Target, a cyanovirin-N domain-containing protein from leotiomyceta: MHFQTLLPAAVLLLATTVQGAHITWKRHSTNTCNDSGGQWHQATPGQCNALSETDRAIEIYVDDRNCNFVAYANQGCTGAVQHKYHGRGCHDMRSNDWSLRMEC

Starting antibody Fv, numbered sequentially along each chain: VH: EVQLVESGGGLVQPGGSLRLSCAASGFTVYNYYIHWVRQAPGKGLEWVASIYPEADDTSYADSVKGRFTISADTSKNTAYLQMNSLRAEDTAVYYCARQNLTDVTGTRLSYYFDYWGQGTLVTVSS VL: DIQMTQSPSSLSASVGDRVTITCRASQSTDTGVAWYQQKPGKAPKLLIYSDSTLQSGVPSRFSGSRSGTDFTLTISSLQPEDFATYYCQQAGGRSTPWTFGQGTKVEIK

Modelled complex:
């Protein structure tokens, strides 16, 4: 006598999302980062991040030692490289930065 | 696939408390802003609160400040809204929503909610 | 604070009509606007982000644009499934809260 109650085996596939390298950053309208700055962003390698004419500093909360946050003269990460930001803290924008890209 | 599932809604008297949960799957809550957005019956959308767990960044609408607390438990991949001192005007469907991680256009910083839960109803009445 | 004033509050249109919904920001903003569609009893669905970028899976009859502080959502040829309420949304800039427009209910004649 074979009676078998098939219970569906719920195979819980845990989606393990591995966070790749990123820079957690915020733009500021003061050169000392003493304004609220709005929201934090995550920059990932190769993605272009826009700035505006009122941006005066960037703040880096999480950095990646193998990468720079590279500033460009034009929107869309085009034109001349203006600066390469690296390291946590407030970075006074002394150049004409219009976009940023994490470059490794 | 990305999913958000709200729970914990119900009927509560004025002055009461309720805790909403937003269980996330397909992404790690630690790395995203999670928002609560509410909608009173027959009314529009109203932003309530946000949390970004990586930087411990929380924000609240003035209408709920001091009464509501947003939090996250990254080990459970879940965000919470603790609602205290509830009022009749807090009656709404409460949605949790995920904010975009990156701006793929590159022309202007943009903040938008790419995934929403189904909502949970909170009714505050005598 | 940035307020988003949406107009009209409601409209009726026929299948095939061109529909335009306007959202005006109370002041200049340096962030993109998003548009959402909400059908009765459902969560909002993202249509457009960054003023004019169409979300994946959204029909090409939807488009968005920015002119100064005015933002528009256009449906080039209204379909029966477009009966819904539409919301614009702006992040409140650097220090202001998130703001939705009041919504526009689109009714099919």
């Amino acid at each position: 006598m074979h009676f078998q109650t098939l219970l569906p085996a719920a195979v819980l596939l845990l989606a393990t999302t591995v966070q790749g390298a990123h820079i957690t950053w915020k733009r500021h309208s003061t050169n000392t980062c003493n304004d609220s700055g709005g929201q934090w962003h995550q920059a990932t390698p190769g993605q272009c991040n826009a700035l505006s004419e009122t941006d005066r500093a960037i703040e880096i909360y999480v950095d990646d030692r193998n990468c720079n946050f590279v500033a460009y003269a034009n929107q869309g990460c085009t034109g001349a490289v203006q600066h390469k930001y690296h390291g946590r803290g407030c970075h006074d924008m002394r150049s004409n930065d219009w976009s940023l890209r994490m470059e490794c | 696939e990305v999913q958000l599932v709200e729970s914990g809604g119900g009927l509560v008297q004025p002055g009461g408390s309720l805790r909403l949960s937003c269980a996330a799957s397909g992404f790690t809550v630690y790395n995203y802003y999670i928002h609560w957005v509410r909608q009173a019956p027959g009314k529009g959308l109203e932003w309530v609160a946000s949390i970004y767990p990586e930087a411990d960044d929380t924000s609240y609408a003035d209408s709920v400040k001091g009464r509501f607390t947003i939090s996250a438990d990254t080990s459970k991949n879940t965000a919470y809204l603790q609602m205290n001192s509830l009022r009749a005007e807090d009656t709404a469907v409460y949605y949790c929503a995920r904010q975009n991680l990156t701006d793929v256009t590159g022309t202007r910083l943009s903040y938008y909610f790419d995934y929403w839960g189904q909502g949970t109803l909170v009714t505050v009445s005598s | 604070d940035i307020q988003m004033t949406q107009s009209p509050s409601s409209l009726s249109a026929s299948v095939g009509d061109r529909v335009t919904i306007t959202c005006r920001a109370s002041q200049s903003t340096d962030t993109g606007v998003a548009w959402y569609q909400q059908k009765p009893g459902k969560a909002p669905k993202l249509l457009i982000y960054s003023d004019s970028t169409l979300q994946s899976g959204v029909p090409s009859r939807f488009s968005g644009s920015r002119s100064g502080t005015d933002f528009t959502l256009t449906i080039s040829s209204l379909q029966p499934e477009d009966f819904a309420t539409y919301y614009c949304q702006q992040a409140g800039g650097r220090s202001t809260p998130w703001t939705f427009g009041q919504g526009t209910k689109v009714e099919i004649k």

All structures and changes in binding described here were predicted, not measured.

## Design 1

Heavy Tyr33→Ser + light Arg94→Thr gave a large predicted loss. Tyr33 had rested against target Gln39 and Trp40 and hydrogen-bonded to the Trp40 backbone, while Arg94 had formed a salt bridge with target Asp55. The shorter replacements probably lacked that reach, but the variant could not be placed reliably, and their effects were inseparable.

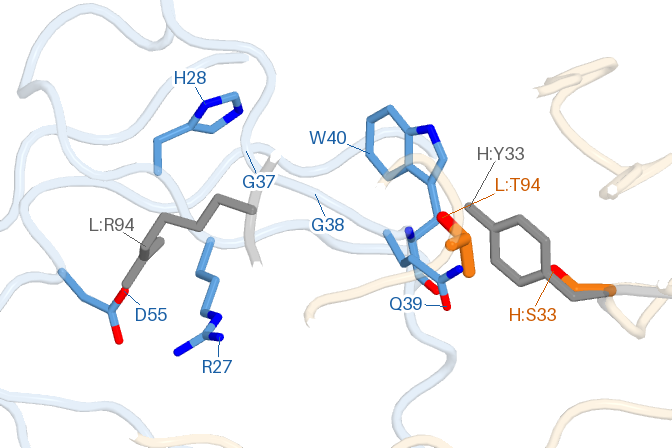
Heavy Tyr33→Ser + light Arg94→Thr on the parent's pose near target Gln39, Trp40 and Asp55, with old side chains gray, new ones orange and target residues blue. Each close-up shows one of several predicted models, with close polar atoms joined by dashes; a bond that most other predictions lack is treated as absent in the text.

## Design 2

Heavy Thr102→Arg came out behind in the prediction. Threonine had only grazed target Gln42 and Thr44; arginine hydrogen-bonded to Gln42 and lay against Thr44 and Gln47. Elsewhere, however, light Asp30 lost its salt bridge with target Arg27 and light Arg94 lost contacts, which may have outweighed the local additions.

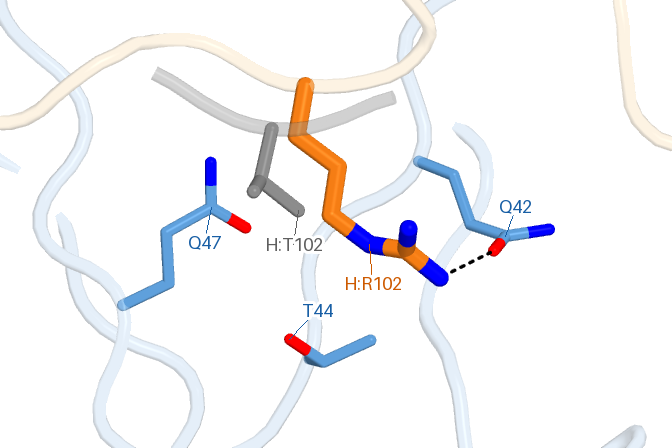
Heavy Thr102→Arg with target Gln42, Thr44 and Gln47.

## Design 3

Heavy Phe27→Tyr + heavy Asp103→Asn was predicted to bind more weakly. Neither ring at position 27 held a lasting contact. Asp103, in CDR-H3, had skimmed target Gln47 and Cys48, whereas asparagine hydrogen-bonded to target Asn49. The antibody also shifted, giving up the light Asp30 salt bridge and heavy Tyr52's bond to target Gln42, a possible source of the loss.

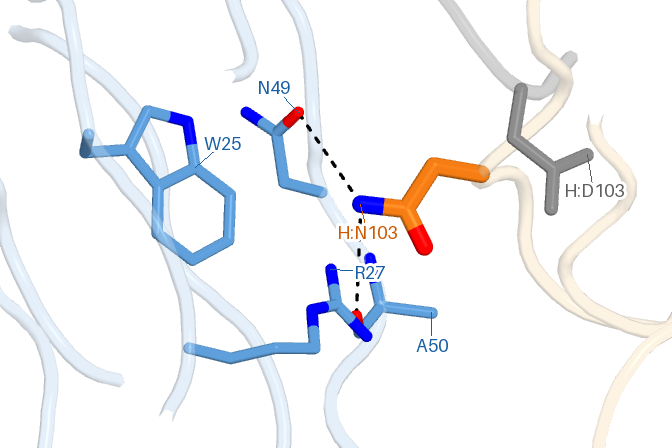
Heavy Asp103→Asn near target Asn49 and Ala50, with the parent laid onto the new pose.

## Design 4

On its own, heavy Asp103→Asn was also expected to reduce affinity. The neutral amide stayed at the fringe of the interface, as the acid had, and light Arg94 no longer leaned on target Arg27. These small differences did not clearly explain the result.

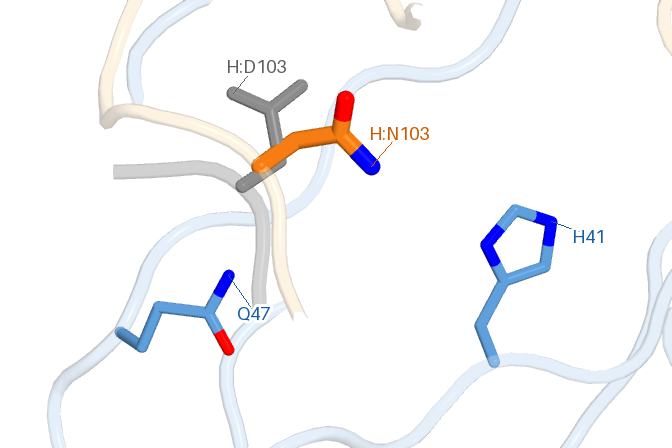
Heavy Asp103→Asn with target His41 and Gln47.

## Design 5

Light Asp30→Glu + light Trp98→Gln fell far behind in the prediction. Asp30, in CDR-L1, had paired with target Arg27 and hydrogen-bonded to Ser52; Trp98, in CDR-L3, had lain against target Gln39. No dependable pose emerged. Glutamate kept the charge but lengthened the side chain, and glutamine removed a broad aromatic face; either might have spoiled the fit.

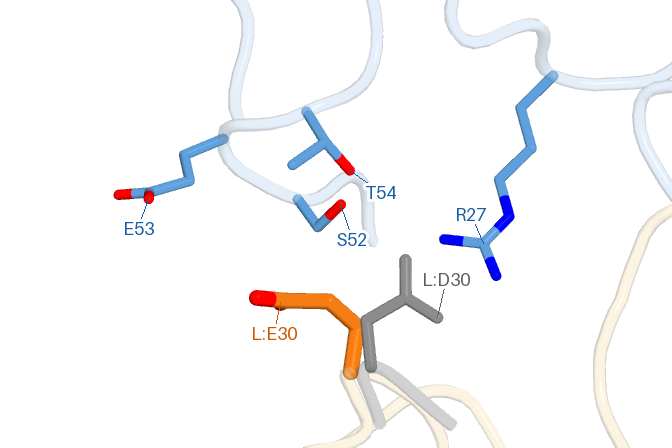
Light Asp30→Glu on the parent's pose near target Arg27 and Ser52.

## Design 6

Heavy Leu109→Thr produced a predicted loss. Leucine had nestled against target Arg27 and His41, but the shorter, more polar threonine kept no contact. The light Asp30 salt bridge also disappeared, suggesting that leucine's hydrophobic bulk helped hold Arg27 in place for the light chain.

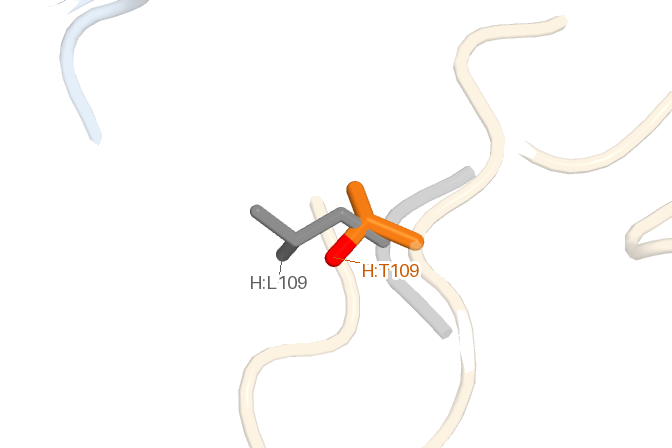
Heavy Leu109→Thr, with the parent laid onto the new pose and no target residue close enough to draw.

## Design 7

Heavy Glu54→Arg + light Arg94→Ile was predicted to bind much more weakly. Glu54, in CDR-H2, had hydrogen-bonded to target His22 and Thr24 and touched Val62. Arginine reversed its charge, while isoleucine at light 94 could not pair with target Asp55. Both were plausible causes, but the modelled complex was too uncertain to interpret.

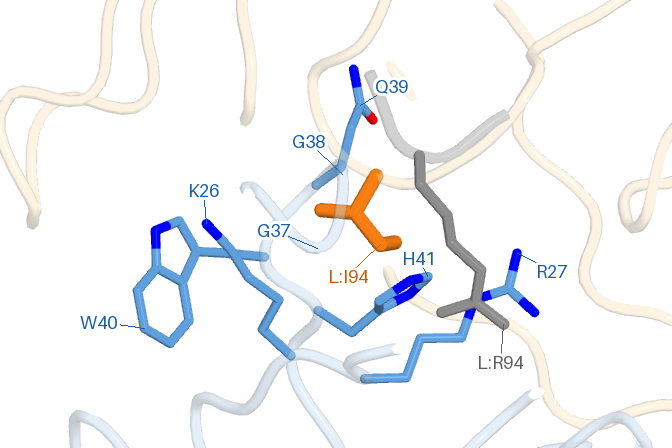
Light Arg94→Ile on the parent's pose near target Arg27, Gly37 and Gly38.

## Design 8

Light Arg94→Ala alone came out behind in the prediction. Besides pairing with target Asp55, this CDR-L3 arginine had hydrogen-bonded to Thr54 and made backbone bonds involving Ser36 and Gly38. Alanine retained none of this. The long, charged side chain apparently contributed despite sitting near the equally positive target Arg27.

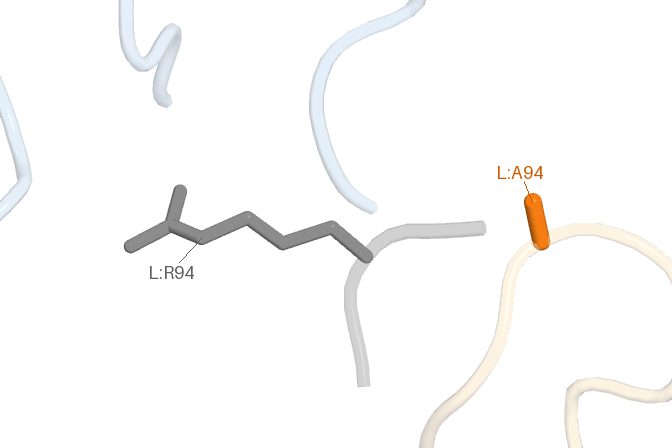
Light Arg94→Ala, with the parent laid onto the new pose and no target residue within drawing range.

## Design 9

A predicted loss also followed light Arg94→Gln. Glutamine offered more length than alanine and could form hydrogen bonds, yet it too failed to engage the target. Heavy Thr102 picked up a bond to target Gln47 without making up the difference. Arginine's charge or full reach seemed to matter here.

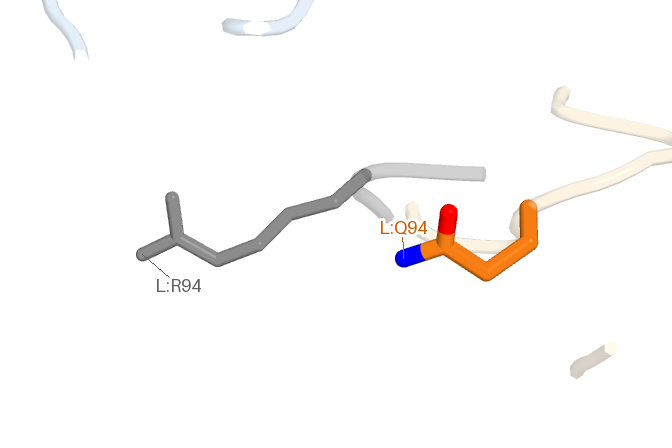
Light Arg94→Gln, with the parent laid onto the new pose and no target residue near enough to show.

## Design 10

Heavy Leu101→Arg + heavy Thr102→Gln was expected to reduce affinity. Arg101 kept leucine's contact with target Gln42 and added a hydrogen bond, while Gln102 lost even threonine's faint contacts. Heavy Tyr52 gave up its bond to Gln42 and its contact with target Thr24, so the new bond may merely have displaced existing interactions.

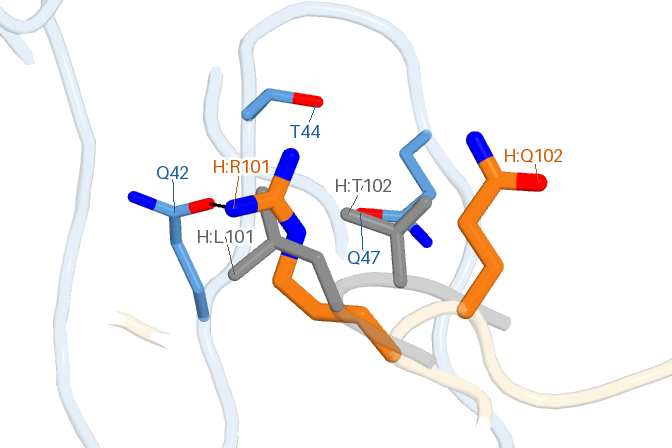
Heavy Leu101→Arg + heavy Thr102→Gln with target Gln42, Thr44 and Gln47.

## Design 11

Heavy Glu54→Pro + heavy Leu109→Thr brought a large predicted loss, with no trustworthy pose. Proline could not reproduce glutamate's bonds to target His22 and Thr24, and it would constrain the loop backbone. Thr109 alone had caused a smaller loss in design 6, so proline probably added to the damage.

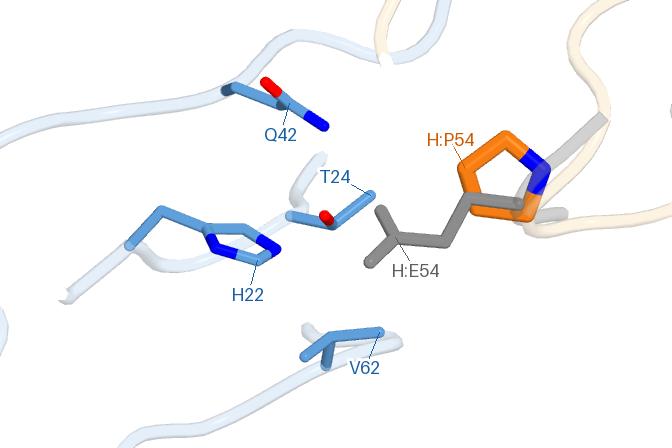
Heavy Glu54→Pro with target His22, Thr24, Gln42 and Val62.

## Design 12

Heavy Leu101→Gln + heavy Thr107→Ile came out behind in the prediction. Like arginine before it, Gln101 hydrogen-bonded to target Gln42 while heavy Tyr52 lost that partner. Heavy Leu109 also left target His41, and position 107 remained peripheral. A polar residue at 101 again appeared to rearrange neighboring contacts, though it was never tested alone.

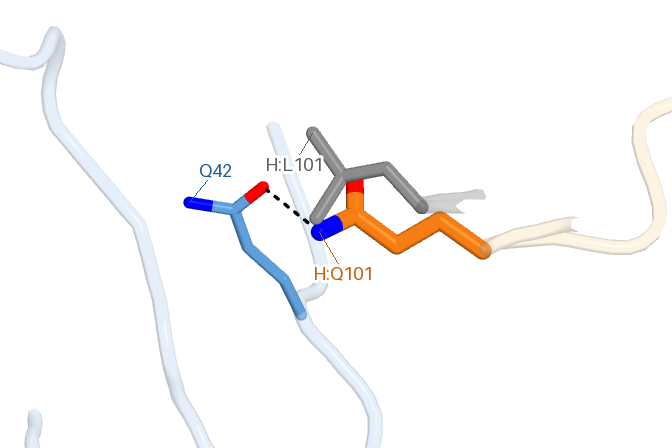
Heavy Leu101→Gln with target Gln42.

## Design 13

Heavy Gln99→Thr + heavy Thr107→Trp gave a predicted gain and became the parent sequence. Thr99 dropped glutamine's hydrogen bond to target Gln39, and Trp107 only brushed target Ala50 and Gln75, as threonine had. The benefit seemed indirect: heavy Leu101 formed backbone bonds with target His41 and Gln42, and heavy Val104 met Gln47. CDR-H3 may have settled better along that strand, although light Arg94 and heavy Tyr111 lost some packing.

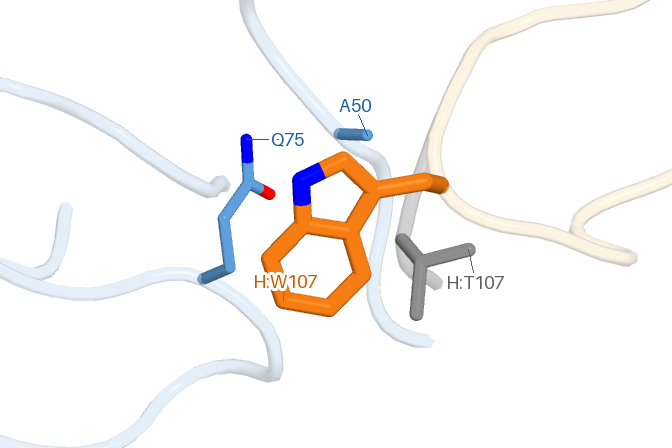
Heavy Thr107→Trp with target Ala50 and Gln75.

## Design 14

Heavy Thr102→Arg + heavy Trp107→Thr was predicted to bind more tightly, and both changes were carried forward. Arginine preserved threonine's packing against target Gln42 and Thr44 and added a hydrogen bond to Gln42. Position 107, restored to threonine, stayed marginal. This sequence differed from design 2 only by heavy Thr99, so that residue helped when Arg102 was present, perhaps by letting the loop accommodate it.

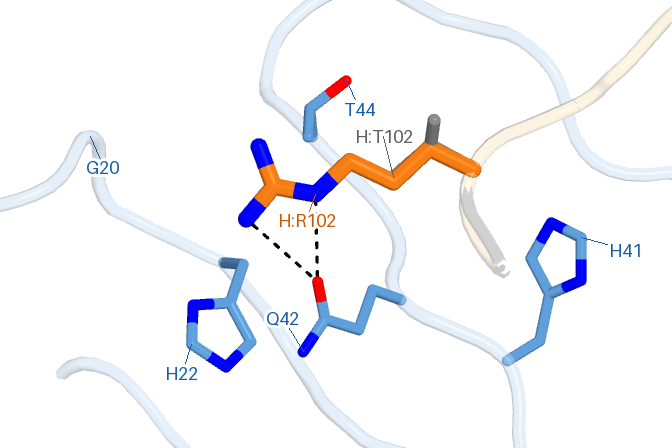
Heavy Thr102→Arg with target His41, Gln42 and Thr44.

## Design 15

Heavy Val104→Ile led to a predicted loss. Valine had fitted against target Gln47 and Cys48; isoleucine sat against His41 instead. Heavy Asp103 and Tyr111 lost their hydrogen bonds with His41, and heavy Tyr33 lost its bond to target Gln39. The extra bulk probably disturbed a closely fitted loop.

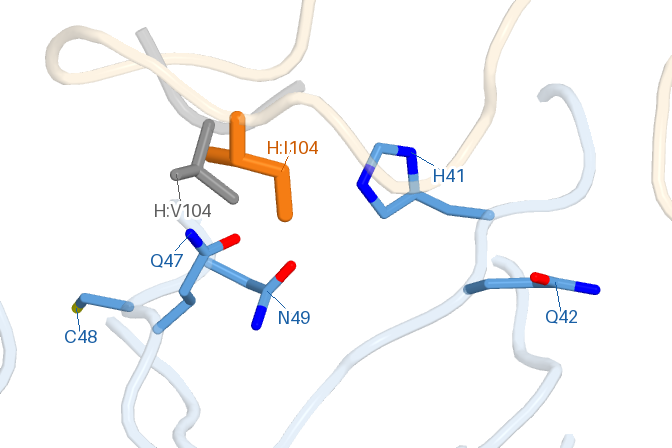
Heavy Val104→Ile with target His41, Gln47 and Cys48.

## Design 16

Heavy Tyr52→Phe was expected to enhance affinity and joined the parent sequence. Removing the hydroxyl cost a hydrogen bond to target Gln42, but the ring stayed against Thr24 and Trp40 and now also packed against Gln42. Heavy Glu54 gained a bond to Gln42, and heavy Asn31 gained packing there. The hydroxyl may have occupied space that its neighbors could use better.

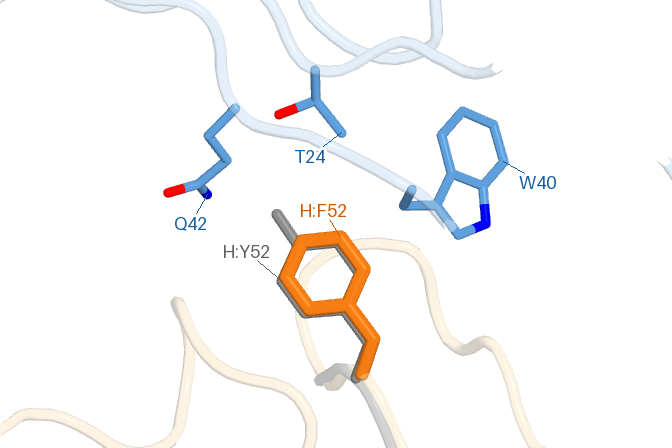
Heavy Tyr52→Phe with target Thr24, Trp40 and Gln42.

## Design 17

With heavy Asn31→Arg, the antibody was predicted to bind more weakly. The CDR-H1 asparagine had hydrogen-bonded to and rested against target Gln42. Arginine bonded to target His22 instead, and heavy Glu54 lost its packing against Thr24. A short amide seemed better matched to the space beside Gln42.

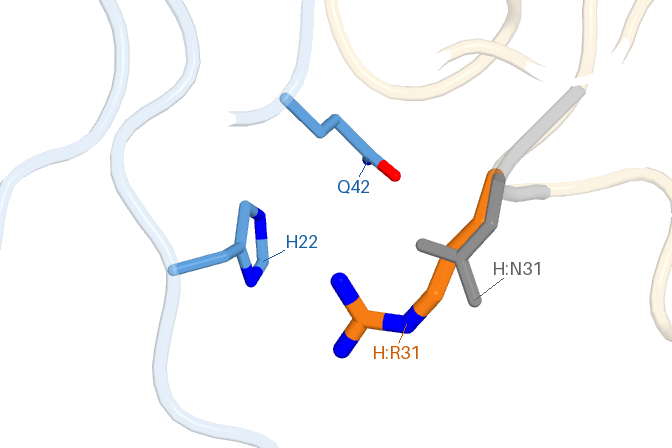
Heavy Asn31→Arg with target His22 and Gln42.

## Design 18

Heavy Tyr33→Asp came out far behind in the prediction. Tyrosine had covered target Gln39 and Trp40 and hydrogen-bonded to both. Aspartate instead met target Tyr61 in a different binding pose. Consistent with design 1, the aromatic side chain appeared to anchor the antibody's orientation.

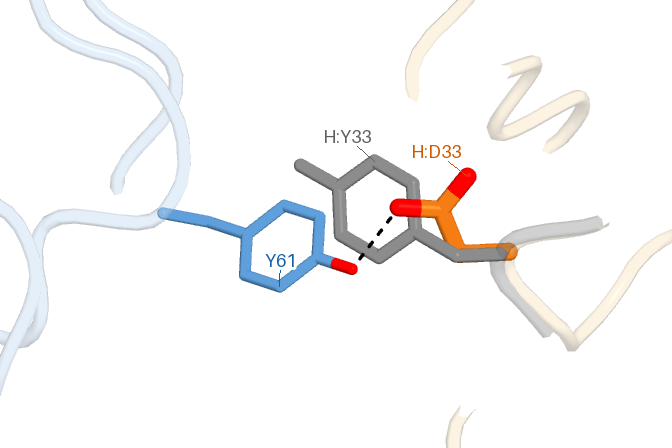
Heavy Tyr33→Asp near target Tyr61, with the parent laid onto the new pose.

## Final sequence and the target's preferences

The best sequence was design 16, carrying heavy Tyr52→Phe + heavy Gln99→Thr + heavy Thr102→Arg. It had a confidently modelled interface and a large predicted gain over the start.

Final Fv: VH: EVQLVESGGGLVQPGGSLRLSCAASGFTVYNYYIHWVRQAPGKGLEWVASIFPEADDTSYADSVKGRFTISADTSKNTAYLQMNSLRAEDTAVYYCARTNLRDVTGTRLSYYFDYWGQGTLVTVSS VL: DIQMTQSPSSLSASVGDRVTITCRASQSTDTGVAWYQQKPGKAPKLLIYSDSTLQSGVPSRFSGSRSGTDFTLTISSLQPEDFATYYCQQAGGRSTPWTFGQGTKVEIK

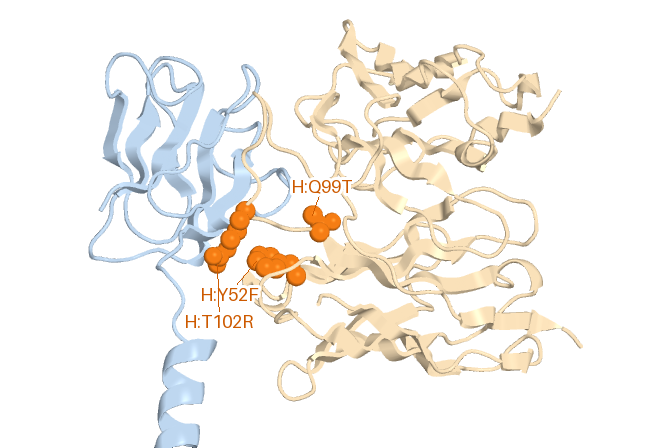
The whole final complex, with the target pale blue, the antibody pale orange and side chains that differ from the start as orange spheres.

The predictions favored a binder built around target Gln39, Trp40, His41 and Gln42. Aromatic side chains covered this stretch: heavy Tyr33, Phe52 and Tyr111, and light Trp98. Target Gln42 took hydrogen bonds from heavy Asn31, Glu54 and Arg102 and from the backbone of heavy Leu101, with Arg102 favored only in a sequence containing heavy Thr99. Around this center, the preferred residues were a compact valine at heavy 104, a hydrophobic leucine at heavy 109 and an aspartate at heavy 103. Light Asp30 paired with target Arg27. Light Arg94 beat its replacements in the starting sequence, though it was not among the final interface contacts.

The predictions disfavored small polar residues at heavy 33 or 109 and larger ones at heavy 31 or 104. Replacing heavy Glu54, heavy Leu101, light Asp30 or light Trp98 also fared poorly, but each was tested only alongside another change. Above all, they argued against adding a hydrogen bond at the expense of established contacts nearby.